# Tuning an antibody Fv against a helix-turn-helix regulator

How does an antibody grip a small helical surface where positive and negative charges lie among amides, hydroxyls and a few rings? That is the problem posed by this site on a helix-turn-helix transcriptional regulator from Bacilli. All structures and outcomes here are computed predictions, not measurements.

Target: MSNFGSDVFEELERKGITQRQLAQALGISAPYLNDILNGRREATLQKERIKAYLKEKEEAKHGQR

Starting Fv: VH: QVQLVESGGGVVRPGRSLRLSCAASGFTFSSYIMNWVRQAPGKGLEWVAYIYPDGNVKYYRDSVKGRFTISRDDSKNTLYLQMNSLRTEDTAVYYCARDDYSDNGDTYQPIGFAVWGLGTTVTVSS VL: DIVMTQSPLSLSVTPGEPASISCRSSQSLVSSQGDNFLDWYLQKPGHSPQLLIYLASNRFSGVPDRFSGSGSGTEYTLKISRVEAEDVGVYYCMQSFSDLLTFGQGTKLEIK

Backbone model:
Amino acid sequence: MSNFGSDVFEELERKGITQRQLAQALGISAPYLNDILNGRREATLQKERIKAYLKEKEEAKHGQR
Amino acid sequence: QVQLVESGGGVVRPGRSLRLSCAASGFTFSSYIMNWVRQAPGKGLEWVAYIYPDGNVKYYRDSVKGRFTISRDDSKNTLYLQMNSLRTEDTAVYYCARDDYSDNGDTYQPIGFAVWGLGTTVTVSS
Amino acid sequence: DIVMTQSPLSLSVTPGEPASISCRSSQSLVSSQGDNFLDWYLQKPGHSPQLLIYLASNRFSGVPDRFSGSGSGTEYTLKISRVEAEDVGVYYCMQSFSDLLTFGQGTKLEIK
């Protein structure tokens, strides 16, 4: 059973994006992001924003030469 | 030297207010989650509230929600607890605590309350 | 709220003997990454609390290796392999998995 936090950690590693960079892009603190990814906070809106950001990074990467 | 110093405790009647301060020194205050923990006379530890570094994300124990406000002023390296509508059951020593982490490159690992102040005493009695 | 239940609530130990304190949570403390968000603190008489163990089994800096933590899910144990006089105080477990943090009731350790 896949898990939001685990999927995000794997994707961040694969894309070379740090938690600090992701937190900055979302305008939230790194400790808060870390707690969301560890399943310690219900943050449905932030989870959707995380997914959208990572999808944008994947699409932008494919659009470059 | 890392240090936390609480102040603002006192003796007040029920229904009154107090503002606690926690002055931080020796570390980058703005990088840490900060906590208030209290201990009633002869009783165990009870978490009260914490605040994330951005100052906008805050959590409270249910029994103080709506009465207490945690805040921080990073320019003064100070944590606050505004306590309104005080009750006798709020009588306790109030500690501030730094919630530590390990930074292993680009990741955070929570450690726990690694630095504590000496506490300030709040007594609510008629 | 996650309820943290410690046992025993008090124990009396002969110096040099082992001690064991258990902590049970009303729900799992395991994160999406497999970490157990359970800490142990010691409050010596007349002092502020001090961190002993974090994430169930990691000793905090400066904590003697006679202290060890173990457990997973809802069951956790703090062990002291050889109790010394300086270990006297009240031991607390605390869960940091939930957005509302809770301590156990405390276990008072005394020397016989």

Numbering is sequential along each chain. Binder residues are marked heavy or light, and unmarked residues belong to the target. Each candidate is built on the running best, initially the starting Fv, and compared with it.

## Heavy D106S/light F97Y

Heavy D106 rests against target T18, while light F97 grazes N38 through R41. Would this pair be a predicted gain or loss for binding?

Result: Neither, so the running best stays. Heavy S106 only brushes T18 and Q19, and light Y97 remains at the margin of the interface.

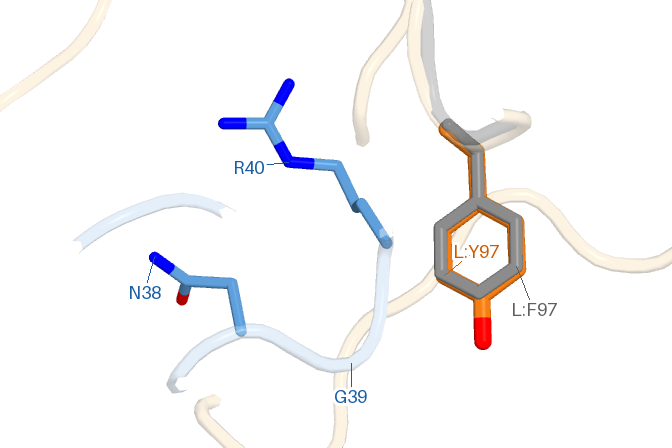
Light F97Y near target N38, G39 and R40, with the old side chain gray, the new one orange and the target blue. Here and below, any dashes link polar atoms that lie close in one sampled model; some don't hold up in repeat predictions, and the text doesn't count them.

## Heavy Y101R

Heavy Y101, in CDR-H3, makes no lasting target contact. What is the expected effect of arginine?

Result: It is expected to enhance binding and joins the running best. Heavy R101 forms a salt bridge with D35, which probably outweighs repulsion from nearby R40. Heavy D106 also gains hydrogen bonds to Q19, although some contacts with P31, N34 and N38 disappear.

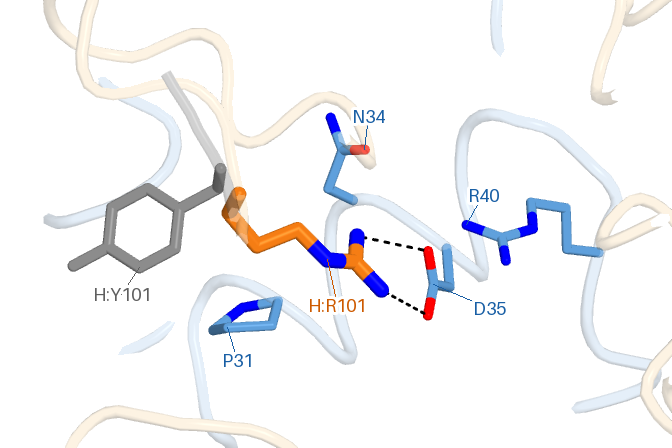
Heavy Y101R with target P31, N34, D35 and R40.

## Heavy D106S

Heavy D106 now lies against T18 and Q19 and hydrogen-bonds to the backbone of Q19 and R20. Is the serine candidate predicted to bind worse than the running best?

Result: Yes, far worse, and it has no reliable pose. Serine probably cannot replace a carboxylate's hold on the backbone. The starting Fv lacks those bonds, which may explain its tolerance of serine alongside light F97Y.

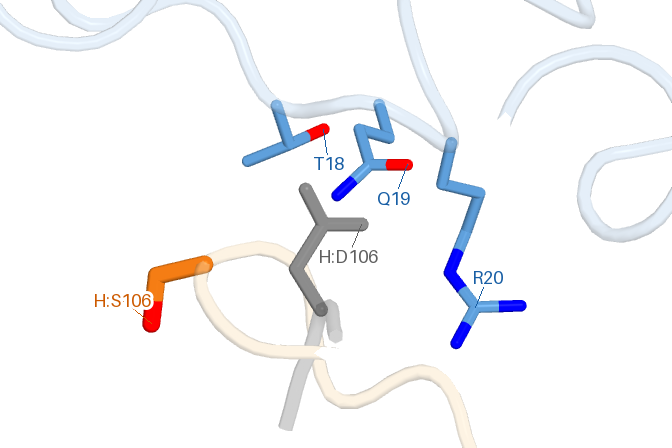
Heavy D106S laid onto the earlier pose, beside target T18, Q19 and R20.

## Heavy T107N

Heavy T107 hydrogen-bonds to N34 through its own backbone. How does asparagine affect recognition?

Result: Predicted recognition suffers greatly, and the binder's placement is uncertain. A backbone contact does not explain this, though branched threonine may help shape CDR-H3.

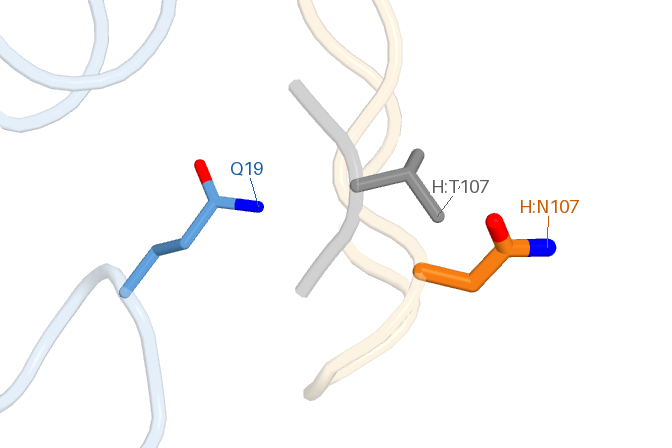
Heavy T107N near target Q19.

## Heavy Y50F/D106E

Heavy Y50, in CDR-H2, leans on R41 and hydrogen-bonds to it, while heavy D106 holds T18 through R20. Do these mutations leave modelled binding unchanged?

Result: No, it falls sharply, with no dependable pose. Phenylalanine lacks the hydroxyl and glutamate pushes the carboxylate farther out, so either could be responsible.

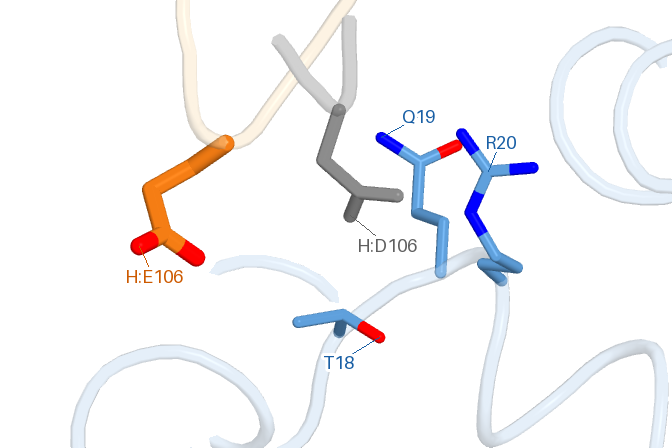
Heavy D106E laid onto the earlier pose, beside target T18, Q19 and R20.

## Heavy T107Y/light D99W

The heavy T107 backbone bonds to N34, and light D99, in CDR-L3, touches R41. Would two aromatics be a gain or a loss for predicted binding?

Result: A large loss, leaving the new contacts unclear. Either ring might crowd the interface or distort its loop.

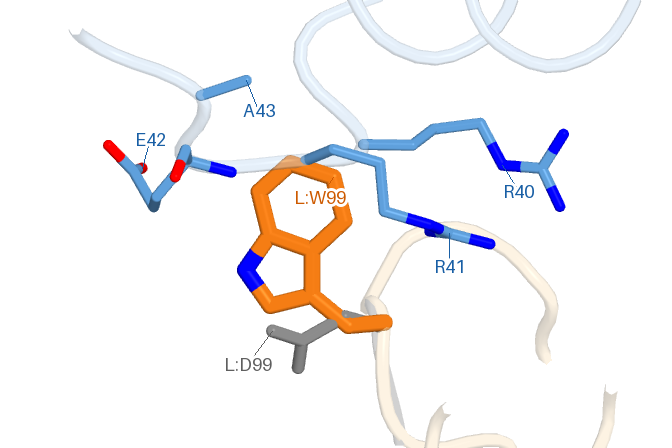
Light D99W laid onto the earlier pose, near target R40 through A43.

## Heavy D106S/T107N

Heavy D106 engages T18 through R20, and neighbouring heavy T107 reaches N34. What is expected when both change?

Result: Binding is expected to diminish. Heavy S106 merely skims T18 and Q19, and heavy N107 skims Q19, so lost hydrogen bonds are the likely cause. The contacts do not explain why the pair fares less badly than either mutation alone.

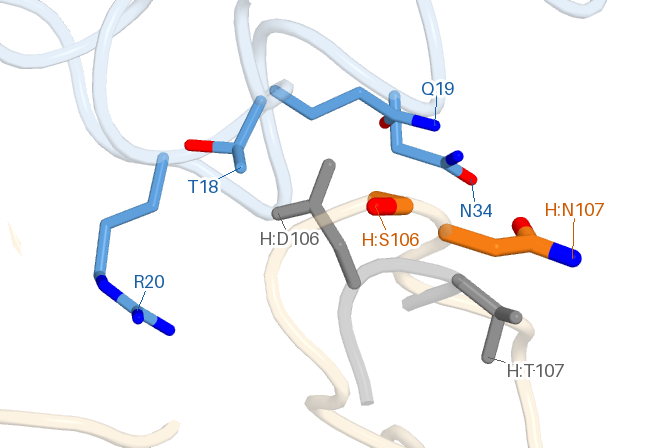
Heavy D106S/T107N with target T18, Q19, R20 and N34.

## Heavy Y52F

Heavy Y52, in CDR-H2, nestles against P31, Y32 and D35 and hydrogen-bonds to D35 and R41. Is the phenylalanine candidate predicted to bind worse?

Result: Yes, much worse, and no convincing pose emerges. Only the hydroxyl is removed, suggesting that its ability to both donate and accept hydrogen bonds matters between these opposite charges.

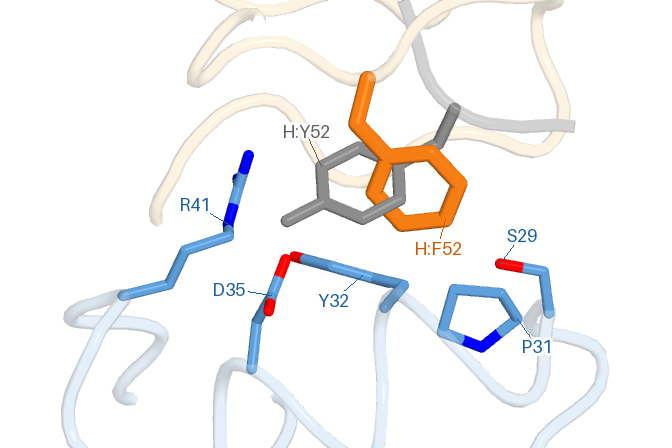
Heavy Y52F with target P31, Y32, D35 and R41.

## Heavy Y108H/light S96I

Heavy Y108 lies across Q19, A30 and N34 and hydrogen-bonds to R20. The light S96 backbone bonds to R40. How does recognition respond to these mutations?

Result: Modelled recognition suffers badly, and the pose is unresolved. Histidine may fall short of tyrosine's contacts, or isoleucine may crowd CDR-L3.

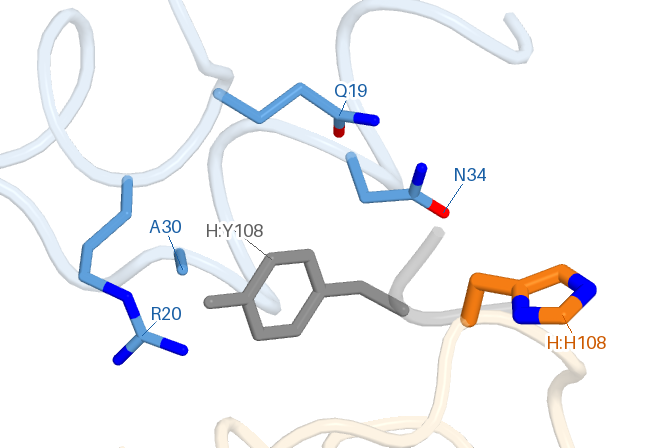
Heavy Y108H laid onto the earlier pose, with target Q19, R20, A30 and N34.

## Light F37W

Light F37, in CDR-L1, sits against R40. Does tryptophan leave predicted binding unchanged?

Result: No, it drops steeply, without a trustworthy pose. Aromatic rings generally suit arginine, but the fused ring may be too bulky here.

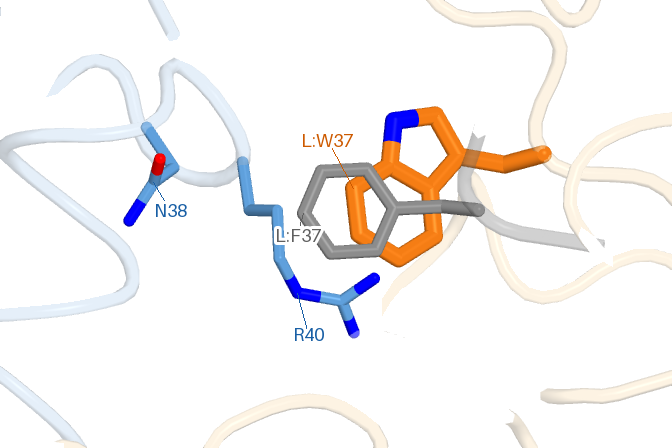
Light F37W beside target N38 and R40.

## Light S32Q/Q33W

Light S32 grazes S6 and L37, while light Q33 hydrogen-bonds to S6 and touches F9. Would enlarging both be a gain or a loss?

Result: A large predicted loss of binding, with the new contacts uncertain. Tryptophan may forfeit the bond to S6, or either side chain may lack room.

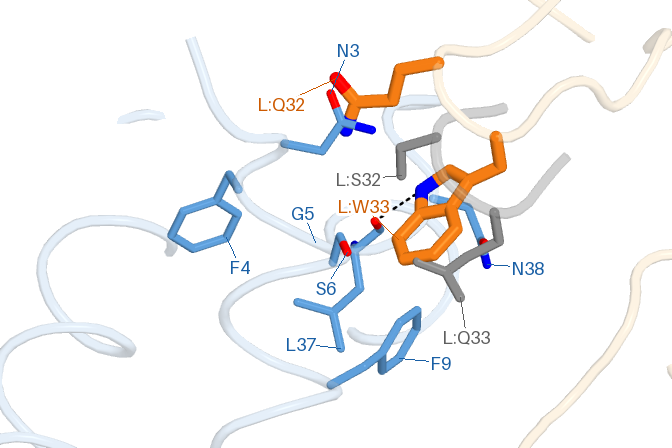
Light S32Q/Q33W with target residues including S6, F9, L37 and N38.

## Light S96A

Light S96 hydrogen-bonds to R40 through its backbone. What is the expected effect of alanine?

Result: Binding is expected to diminish greatly, and the pose is in doubt. Alanine has the same backbone, so that contact offers no explanation. Perhaps the serine hydroxyl supports the local structure.

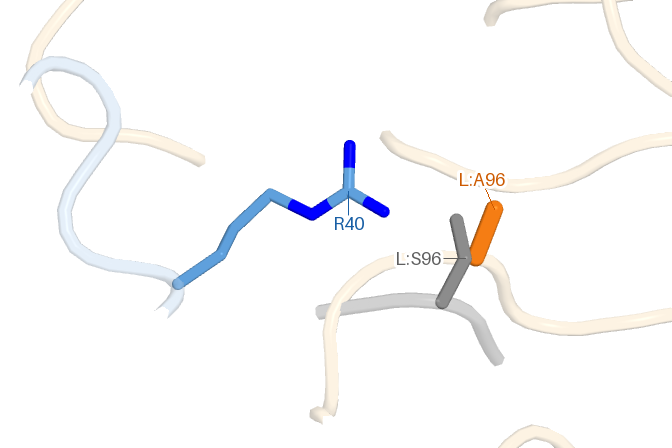
Light S96A beside target R40.

## Heavy P53D

Heavy P53, in CDR-H2, rests on S29. Is the aspartate candidate predicted to bind worse than the running best?

Result: No, it is predicted to bind better and becomes the running best. Heavy D53 hydrogen-bonds to S29 and touches P31, while heavy D54 gains contact with S29 and heavy Y108 with P31. The carboxylate probably helps by giving the target hydroxyl a partner that proline's ring cannot supply.

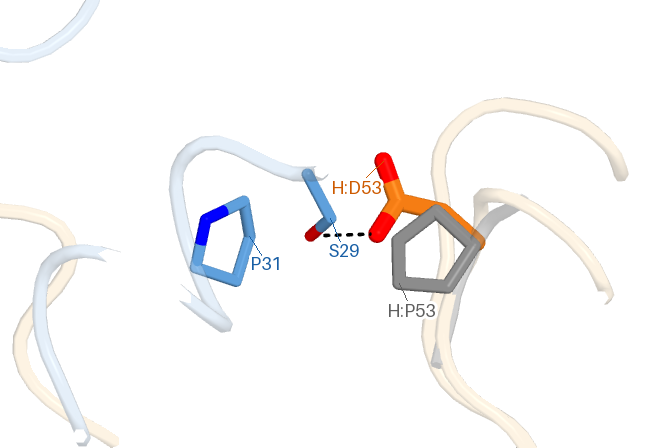
Heavy P53D with target S29 and P31.

## Heavy Y108L/light S96W

Heavy Y108 now covers Q19, A30, P31 and N34, and light S96 keeps its backbone bond to R40. What do these mutations do to recognition?

Result: Predicted recognition suffers severely, with no settled pose. Leucine offers less surface than tyrosine, and tryptophan needs far more room than serine. Either could account for the decline.

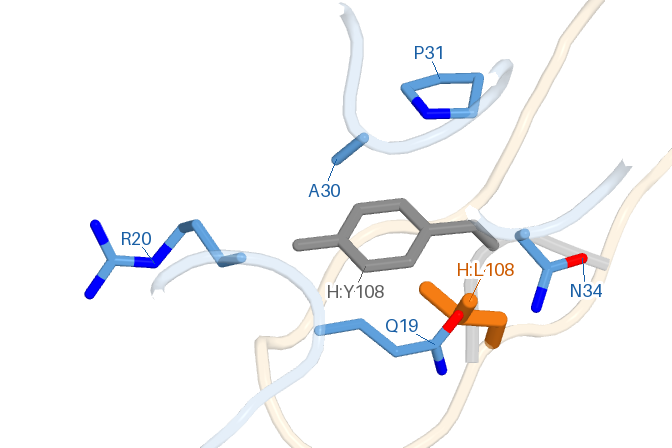
Heavy Y108L laid onto the earlier pose, with target Q19, R20, A30, P31 and N34.

## Light D99N

Light D99 lies against R41. Does removing its charge leave modelled binding unchanged?

Result: Yes, essentially, so the mutation is not kept. Light N99 still touches R41, and light S32 gains hydrogen bonds to the N38 backbone. The charge appears dispensable.

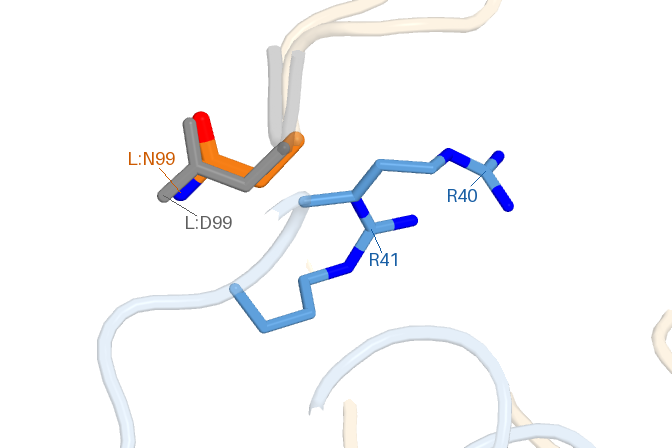
Light D99N near target R40 and R41.

## Heavy D53N

Heavy D53 hydrogen-bonds to S29 and contacts P31. Would the amide be a gain or a loss?

Result: A predicted loss of binding. The pose shifts, and heavy N53 bonds to N34, D35 and the P31 backbone instead of S29. Heavy D54 loses contact with S29, and heavy Y108 with P31. The new bonds apparently do not compensate for the arrangement that aspartate supports.

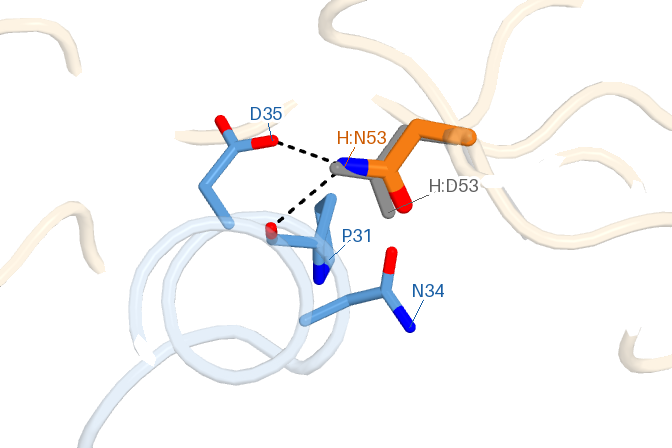
Heavy D53N with target P31, N34 and D35, the old binder laid onto the new pose.

## Light F37Y/F97Q

Light F37 and light F97 both now press against R40. What is the expected effect of making them more polar?

Result: The pair is expected to enhance binding and joins the running best. Light Y37 stays against R40, while light Q97 only brushes G39 through R41. More polar surroundings may suit the arginine, but neither mutation can be credited alone.

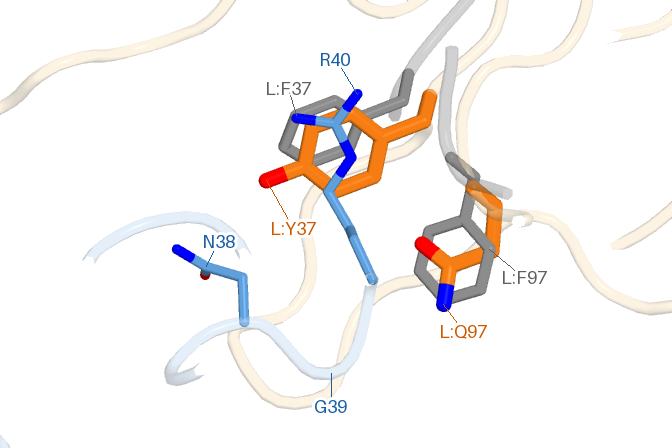
Light F37Y/F97Q with target N38, G39 and R40.

## Heavy P53D/Y101R with light F37Y/F97Q

The overall best carries these four mutations. It is predicted to bind far better than the starting Fv, and its interface is modelled with confidence.

Final Fv: VH: QVQLVESGGGVVRPGRSLRLSCAASGFTFSSYIMNWVRQAPGKGLEWVAYIYDDGNVKYYRDSVKGRFTISRDDSKNTLYLQMNSLRTEDTAVYYCARDDRSDNGDTYQPIGFAVWGLGTTVTVSS VL: DIVMTQSPLSLSVTPGEPASISCRSSQSLVSSQGDNYLDWYLQKPGHSPQLLIYLASNRFSGVPDRFSGSGSGTEYTLKISRVEAEDVGVYYCMQSQSDLLTFGQGTKLEIK

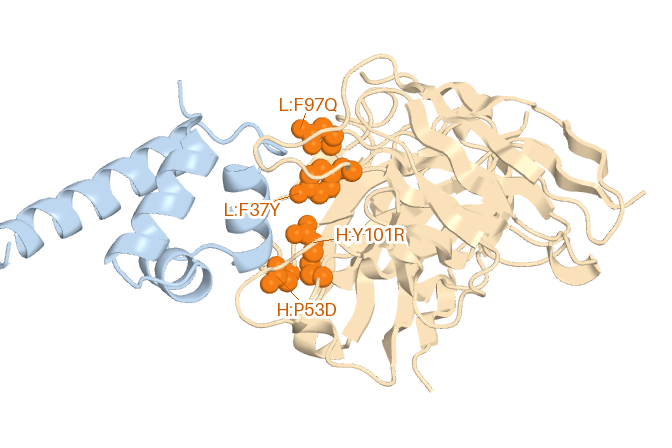
The final complex, with the target pale blue, the binder pale orange and the changed side chains as orange spheres.

## What this target wants

The predictions favor precisely placed polar groups on the heavy chain: arginine at 101 for target D35, aspartate at 53 for target S29, aspartate at 106 for the target backbone at Q19 and R20, and tyrosine at 52 to bridge target D35 and R41. They also favor keeping heavy T107. Heavy Y50, heavy Y108 and light Q33 look worth preserving, though the evidence comes only from paired mutations.

Around target R40, the predictions favor serine at light 96 and a single aromatic ring at light 37, best as tyrosine together with light Q97. Light 99 accepts either aspartate or asparagine.

They disfavor tryptophan at light 37, and every pair that introduces tryptophan elsewhere in the light chain also fares poorly. Seemingly mild changes need equal care: removing the hydroxyl of heavy Y52 or light S96, or the charge of heavy D53, weakens predicted binding.